# Reading a minibinder's interface with an Rrf2 family regulator

The starting design is a 69-residue minibinder that rests two helices and neighboring loops against its target, an Rrf2 family transcriptional regulator from Thermomonosporaceae.

Target sequence: MYVTARTDYAMRALLAMAAAGPEPISAPALAEAEQMPFTFLQTILGELRRSRLVVSQRGHDGGYRLARPATQITAGEVLRAMDTTFAPSDDGPRPADRRPTSTAAEHLEQLWRAADIALRRVLDETTLDDLARGRLPTHVQTLANYSD

Starting design: MLYRAEKMTKEQLKEADEILEFLKKEGEKGTPHSKIAKALFDEFMNDFIPEILEKVLEKYRRLKKAVKQ

Predicted structure:
Amino acid sequence: MYVTARTDYAMRALLAMAAAGPEPISAPALAEAEQMPFTFLQTILGELRRSRLVVSQRGHDGGYRLARPATQITAGEVLRAMDTTFAPSDDGPRPADRRPTSTAAEHLEQLWRAADIALRRVLDETTLDDLARGRLPTHVQTLANYSD
Amino acid sequence: MLYRAEKMTKEQLKEADEILEFLKKEGEKGTPHSKIAKALFDEFMNDFIPEILEKVLEKYRRLKKAVKQ
């Protein structure tokens, strides 16, 4: 599982909107600020709007802005909107008559669930505001610095 | 493995913009080439890095020639 370039650029566009404050920013200005192709950006903005992460405003002073305050939008929400591999699984119901597996299988299942929860916590604890200000949550910062 | 961000140069970004614009417009026309254009557009959007640009460029050039007939 990995963050795609499309998702990374979507985060950059959202952070640029967070930095602009409540005022809309035009798509050309976003493309210039984040150095991405205009068509690429327009496609990303469409996806973000359909996911209700941004709103568009018409008029000569229009553009795009965050749909909610940057303090209320998490990195996890953005990844889920842009990359289906982060979306909740809908593999749904367990087999009705599944018997208990071995103890090793139980522990392995616990491990994978714990890893998934830990990843989702990091993403869901980090807001666009945290990223824009460079003030990651203490837990997230500790993990980011662990390997040196 | 969780993070994959490779940067394009300014020249690569300009070239990518031209490719994406052509593919998007061609995909919207409903011609015999539109399915190929949509597939190529989606491939490039999903993995927007220099390695994929090189692969997409070759297919783009073939598609562009085919459309000009």
């Amino acid at each position: 599982m990995y963050v795609t370039a499309r998702t990374d650029y979507a985060m950059r566009a959202l952070l640029a909107m967070a930095a602009a404050g409540p005022e809309p920013i035009s798509a050309p200005a976003l493309a210039e600020a984040e150095q991405m192709p205009f068509t690429f950006l327009q496609t990303i903005l469409g996806e973000l709007r359909r996911s209700r992460l941004v709103v568009s405003q018409r008029g000569h002073d229009g553009g795009y802005r965050l749909a909610r305050p940057a303090t209320q939008i998490t990195a996890g929400e953005v990844l889920r909107a842009m990359d289906t591999t982060f979306a909740p699984s809908d593999d749904g119901p367990r087999p009705a008559d599944r018997r208990p597996t071995s103890t090793a299988a139980e522990h392995l299942e616990q491990l994978w669930r714990a890893a998934d929860i830990a990843l989702r916590r990091v993403l869901d604890e980090t807001t666009l505001d945290d990223l824009a200000r460079g003030r990651l949550p203490t837990h997230v910062q500790t993990l980011a610095n662990y390997s040196d | 493995m969780l993070y994959r961000a490779e940067k394009m140069t300014k020249e690569q970004l300009k070239e990518a913009d031209e490719i994406l614009e052509f593919l998007k417009k061609e995909g919207e026309k409903g011609t015999p080439h539109s399915k190929i254009a949509k597939a190529l557009f989606d491939e490039f959007m999903n993995d927007f890095i220099p390695e994929i640009l090189e692969k997409v460029l070759e297919k783009y050039r073939r598609l562009k020639k085919a459309v000009k007939q």

All structures and binding effects here are computed predictions, with nothing measured in a lab.

The binder's first helix lays L13, D17, L20 and K24 along the target's Q35 to F40 stretch, where a loop turns into a helix. From the second helix, F41 and M45 meet the surface around target T43, while N46 hydrogen-bonds to target R6. Just beyond, F48 nestles against target Y9, P37 and F40. In the binder's opening loop, L2 and R4 lean on target Y2, and K7 lies near the similarly charged target R12.

Each mutant is made from, and compared with, the best design so far, called the working design. Residues belong to the binder unless marked as the target's.

## M45V

Problem: Would the binder bind better or worse after M45V?

Solution: Neither; predicted binding is similar. In the second helix, methionine reaches target F40 and T43, while the shorter valine keeps only the contact with target F40. A new hydrogen bond from E21 to target T39 may offset the loss. The starting design remains the working design.

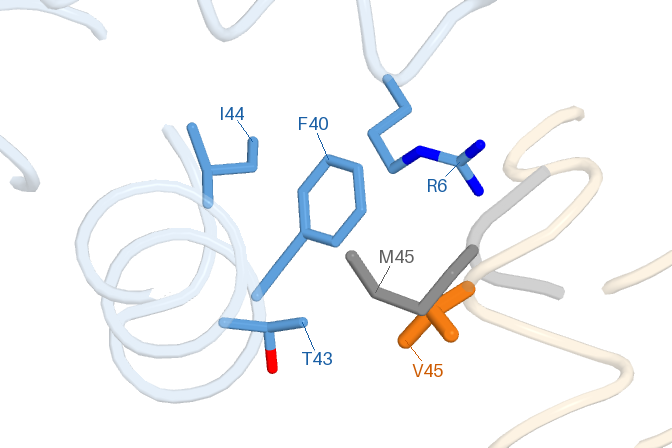
M45V beside target R6, F40, T43 and I44, with the old side chain gray, the new one orange and target residues blue. Throughout, dashed lines are the polar contacts of just the one model drawn; the text follows the consensus of the predictions, so the two can differ.

## A5N and A16V

Problem: Are A5N and A16V harmful or helpful to the complex?

Solution: Neither; the pair is predicted to be roughly neutral. Loop position 5 trades a glancing contact with target D8 for one with target R12. In the first helix, valine settles against target P37, which alanine only grazed. The extra contact brings no clear benefit, and neither change is kept.

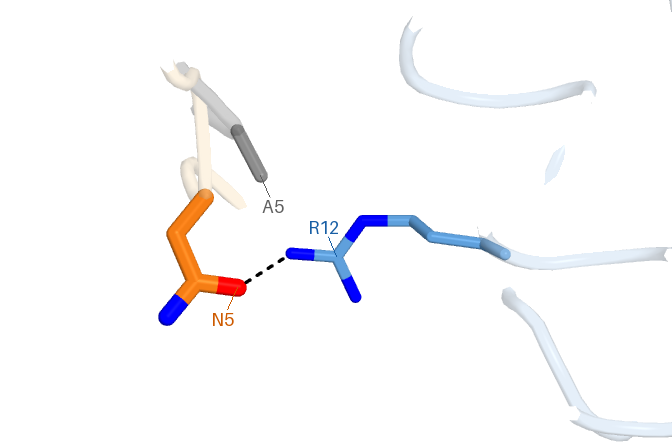
A5N near target R12, with the old binder laid onto the new pose.

## M1L

Problem: Is this binder improved by M1L?

Solution: It appears not; predicted binding hardly moves. At the tip of the opening loop, methionine skims target M1 and Y2, whereas leucine sits more firmly against target M1. Either hydrophobic side chain seems adequate, and methionine stays.

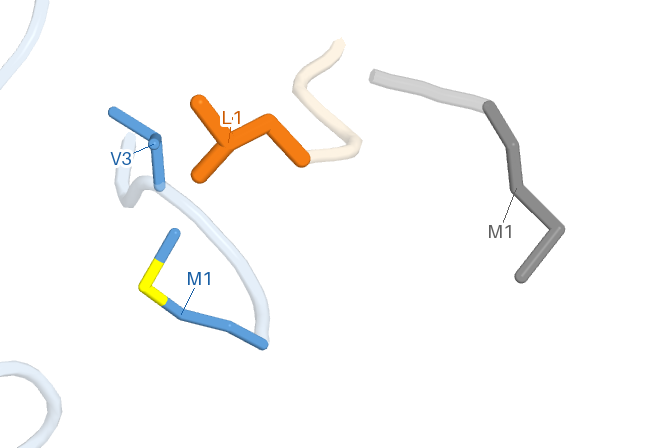
M1L near target M1 and V3, with the old binder superimposed on the new pose.

## F44L and N46D

Problem: True or false: with F44L and N46D, the binder no longer binds as well as the working design.

Solution: False; it is now predicted to bind better. Both changes lie in the second helix. The negatively charged D46 turns a hydrogen bond with target R6 into a salt bridge, touches target T4 and forms a backbone hydrogen bond with target A5. L44 brushes target F40, where phenylalanine had no lasting contact. Elsewhere, M1 pairs its backbone with target M1 and V3. This mutant alone cannot divide the credit, and both changes enter the working design.

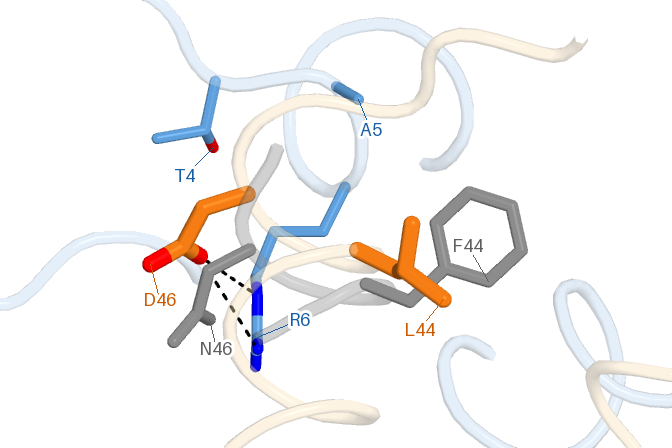
N46D and F44L, shown with target T4, A5 and R6.

## A16L

Problem: Would the binder bind better or worse after A16L?

Solution: Worse, according to the prediction. Leucine makes fuller contact with target P37, but M8 loses that same proline, Y3 loses target Y9 and K24 loses target T39. The larger side chain may nudge other parts of the interface out of place. A16 stays.

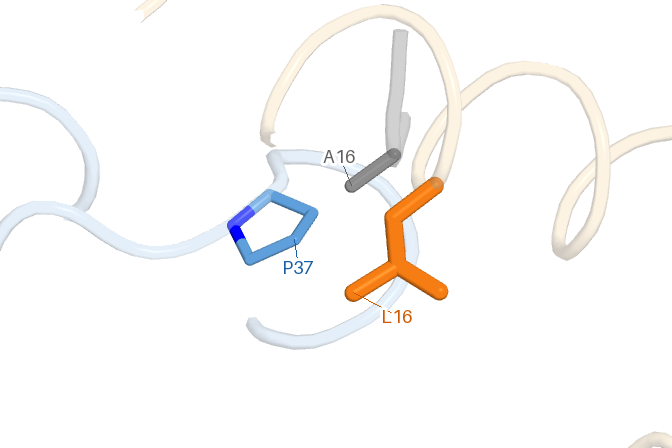
A16L next to target P37.

## Y3I and M45N

Problem: Do Y3I and M45N harm or help the complex?

Solution: They are predicted to harm it. In the opening loop, Y3 lies across target T4, A5, D8 and Y9; isoleucine meets target Y2 instead, and the binder shifts position. N45 offers hydrogen bonds to target R6 and T43 but gives up methionine's contact with target I44. Lost nonpolar contact at either site could be responsible, and both changes are dropped.

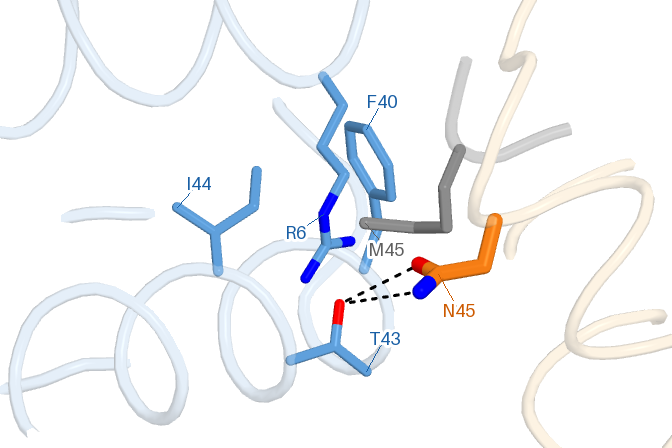
M45N among target R6, F40, T43 and I44.

## E21K

Problem: Does E21K improve this binder?

Solution: It appears so; predicted binding is better. This first-helix position only grazes target T39 before and after, and M1 even loses its backbone bond to target M1. The contacts do not explain the gain, though reversing the charge might have a longer-range effect. K21 joins the working design.

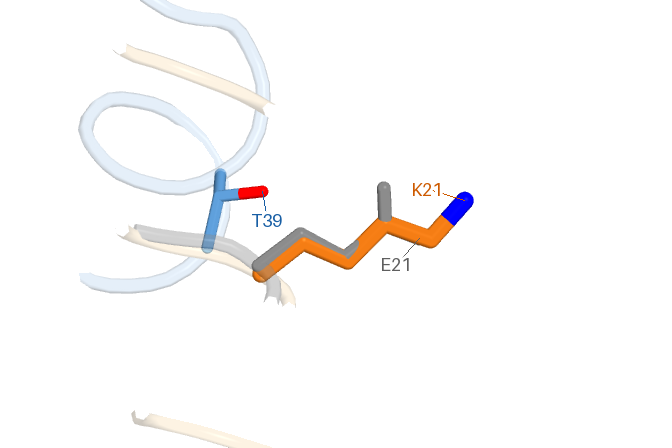
E21K beside target T39.

## L2F and D47N

Problem: True or false: with L2F and D47N, the binder falls short of the working design.

Solution: False; it is predicted to bind far better. F2 rests on target V3 as leucine did, and loop residue 47 stays at the fringe, near target A5. The new contacts arise elsewhere: D42 forms a salt bridge with target R6, F48 engages target Y9, and M1 recovers its backbone bond to target M1. A few others disappear, but the pair may seat the binder better overall. Both changes are carried forward.

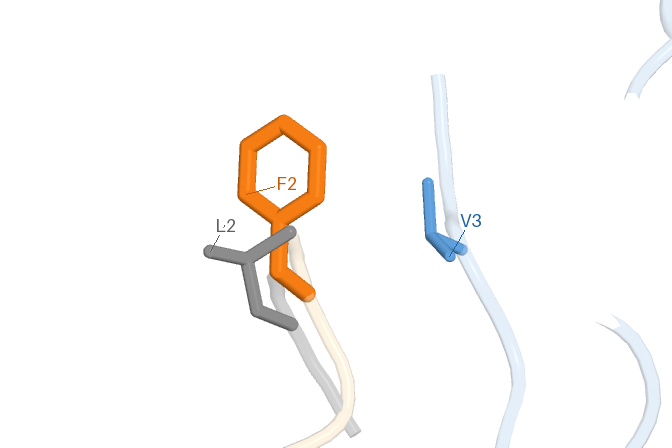
L2F against target V3.

## L13N and D17A

Problem: Would binding be better or worse after L13N and D17A?

Solution: Far worse, in the prediction. L13 covers target Q35, M36 and P37, while asparagine reaches only the proline. D17 hydrogen-bonds to the backbone of target F38 and T39, an arrangement suited to the exposed amides at the start of a helix. Alanine's side chain cannot do this. Either loss could matter, and neither change is kept.

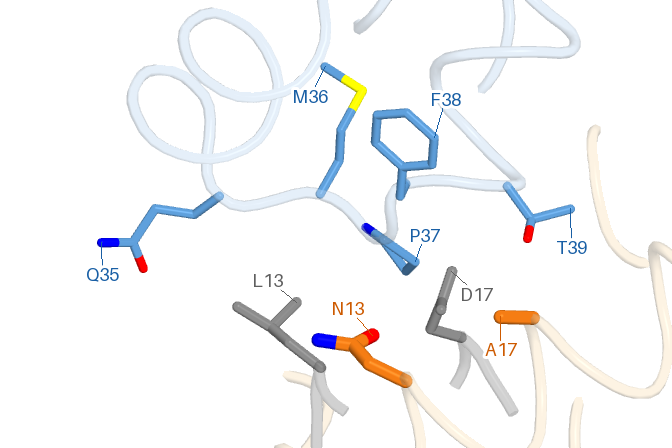
D17A and L13N along target Q35, M36, P37, F38 and T39.

## Y3F

Problem: Is Y3F harmful or helpful to the complex?

Solution: Neither; the computed effect is roughly neutral. Phenylalanine preserves the backbone bond to target V3 and covers the same target T4, A5, D8 and Y9. This suggests that the ring does the work and the hydroxyl is dispensable. The working design retains Y3.

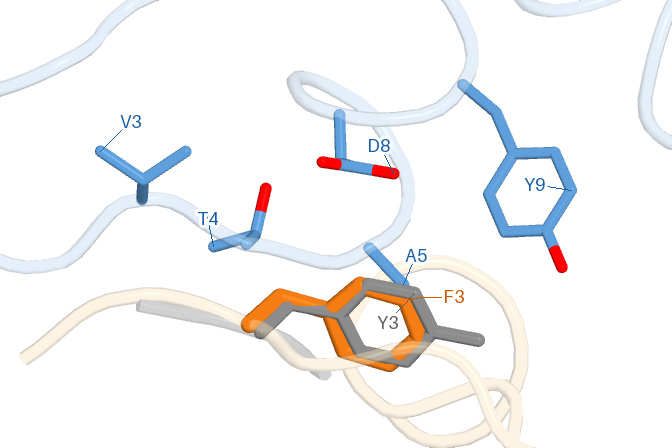
Y3F with target V3, T4, A5, D8 and Y9.

## Y3E and F48L

Problem: Is this binder improved by Y3E and F48L?

Solution: It appears not; predicted binding worsens sharply. Glutamate holds no stable contact, perhaps because it lacks a ring and brings negative charge toward target D8. L48 still meets target P37 and F40 but no longer reaches target Y9. With both aromatic rings removed together, the blame cannot be divided. Both changes are discarded.

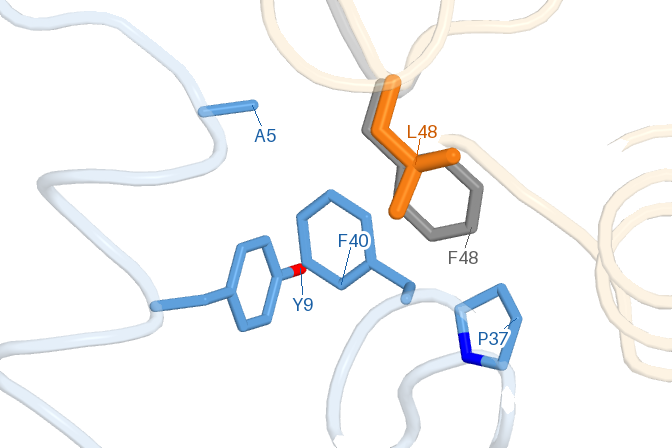
F48L near target A5, Y9, P37 and F40.

## D17Q

Problem: True or false: with D17Q, the binder no longer matches the working design.

Solution: False; it is expected to bind about as well. Glutamine reproduces aspartate's hydrogen bonds to target F38 and T39 and its contact with target P37. The site seems to call for a hydrogen-bond acceptor, charged or not. D17 stays.

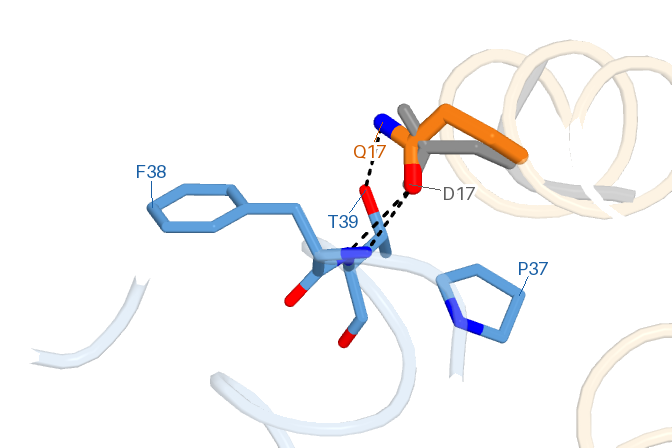
D17Q beside target P37, F38 and T39.

## L44F

Problem: Would the binder bind better or worse after L44F?

Solution: Far worse, the prediction says. Restoring phenylalanine removes only a faint touch on target F40, too little to explain the drop. Leucine may fit better within the binder, helping to position the neighboring interface residues. The result suggests that F44L mattered when it arrived alongside N46D, and L44 is retained.

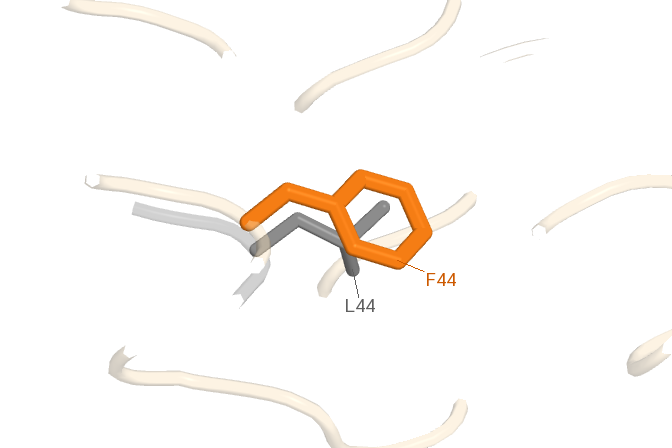
L44F, with no target residue close enough to be drawn.

## F48K

Problem: Is F48K harmful or helpful to the complex?

Solution: It is predicted to be very harmful. Phenylalanine sits against the largely nonpolar patch of target Y9, P37 and F40. With lysine, the binder cannot be placed reliably on the target, so there are no new contacts to interpret. Burying a charge in that patch would probably be costly. F48 stays.

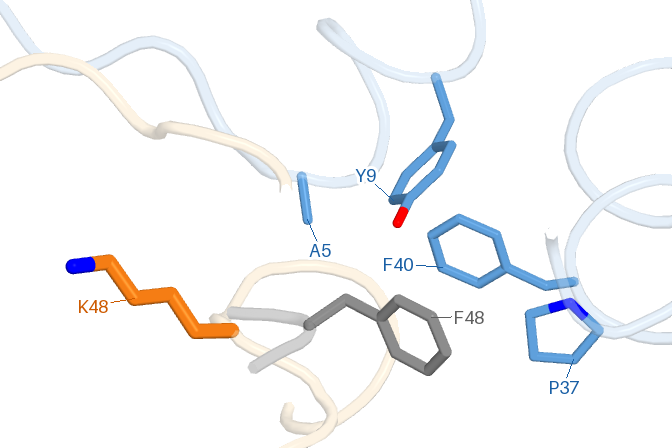
F48K with target A5, Y9, P37 and F40.

## Y3V

Problem: Does Y3V improve this binder?

Solution: It appears not; modelled binding worsens. Valine touches target V3 and D8 but misses target T4, A5 and Y9. Both position 3 and M1 also lose their backbone bonds to target V3. Since phenylalanine is tolerated here, an aromatic ring seems to help hold the opening loop in place. Y3 is kept.

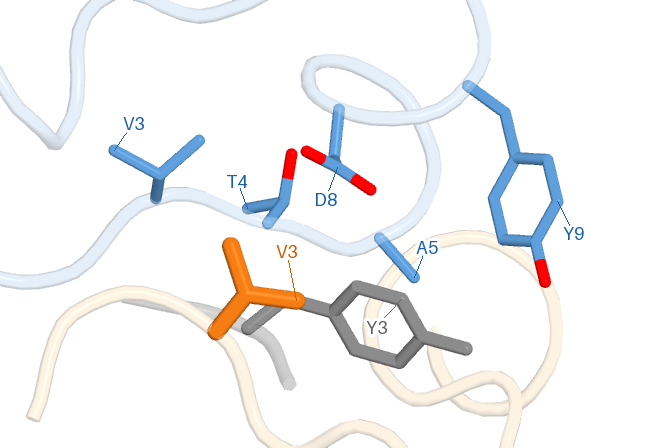
Y3V beside target V3, T4, A5, D8 and Y9.

## D46N

Problem: True or false: with D46N, the binder binds less well than the working design.

Solution: False; predicted binding is about the same. Asparagine keeps the contact with target T4 and the backbone bond to target A5, and a hydrogen bond replaces the salt bridge to target R6. The charge looks optional in this design, which again points to F44L as the likelier source of the earlier gain. D46 remains.

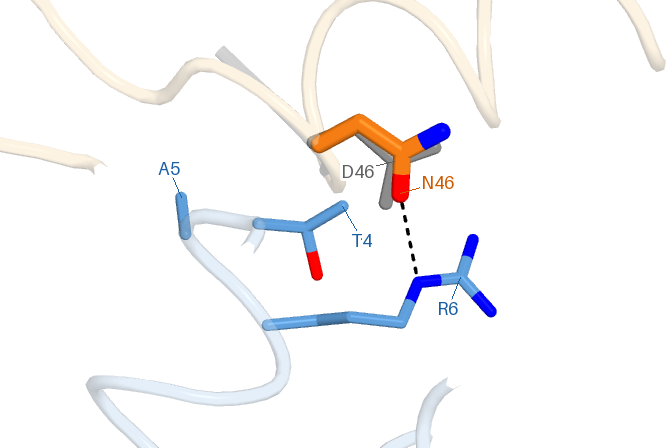
D46N next to target T4, A5 and R6.

## F2Q

Problem: Would binding be better or worse after F2Q?

Solution: Worse, by the prediction. Phenylalanine presses against target V3, while polar glutamine only skims target M1 and V3. M1 also loses its backbone bond to target V3, and F48 slips off target Y9. A hydrophobic side chain here probably steadies the opening loop, and F2 stays.

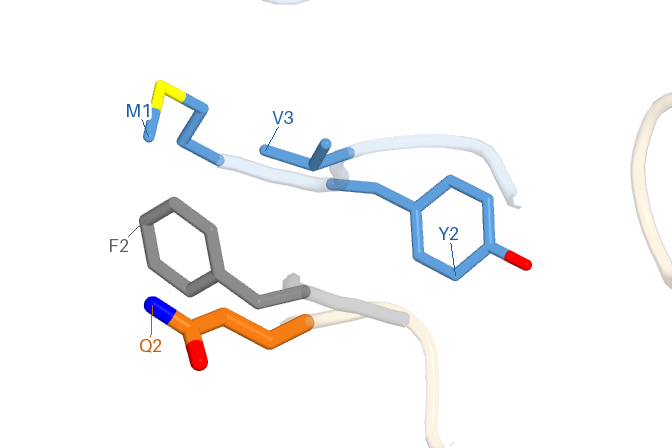
F2Q near target M1, Y2 and V3.

## M45L

Problem: Does M45L harm or help the complex?

Solution: The predicted harm is large. Leucine still meets target R6 and F40 but exchanges target T43 for target I44. Meanwhile, D42 loses its salt bridge to target R6 and Y3 loses target Y9. Valine is tolerated in the starting design, so methionine is not always essential; its flexible, unbranched shape may matter more in the present interface. M45 is kept.

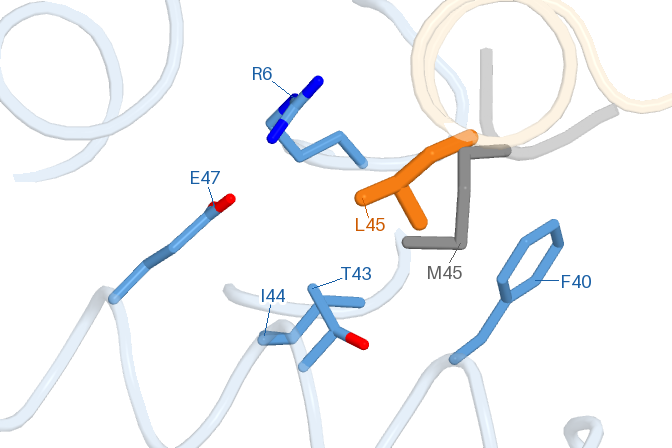
M45L among target R6, F40, T43, I44 and E47.

## The final design

The best design of the series carries L2F, E21K, F44L, N46D and D47N. It is predicted to bind far better than the starting design, and its interface is modelled with confidence.

Final design: MFYRAEKMTKEQLKEADEILKFLKKEGEKGTPHSKIAKALFDELMDNFIPEILEKVLEKYRRLKKAVKQ

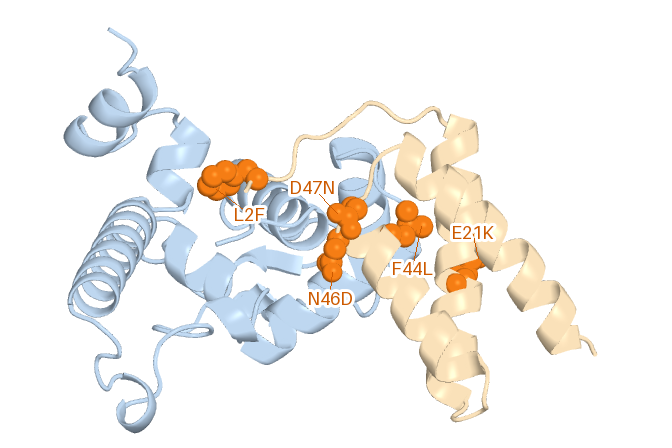
The whole final complex, with the target pale blue, the binder pale orange and side chains that differ from the start as orange spheres.

## What this target wants from a binder

The predictions favor an opening loop that pairs its backbone with target M1 and V3, supported by a hydrophobic residue such as phenylalanine at position 2 and an aromatic ring at 3. Around target P37, they favor leucine at 13 together with a hydrogen-bond acceptor, aspartate or glutamine, at 17.

In and after the second helix, the preferred set is leucine at 44, methionine at 45 and phenylalanine at 48, whose ring covers target Y9, P37 and F40. Target R6 is met by D42 and either aspartate or asparagine at 46. Lysine is favored over glutamate at 21, which, like 44, matters more than its modest contact suggests.

The predictions argue against lysine at 48, glutamine at 2, losing the ring at 3, and extra bulk in the form of leucine at 16 or phenylalanine at 44. Shape appears to count as much as hydrophobicity, since even leucine at 45 is predicted to weaken the final interface greatly.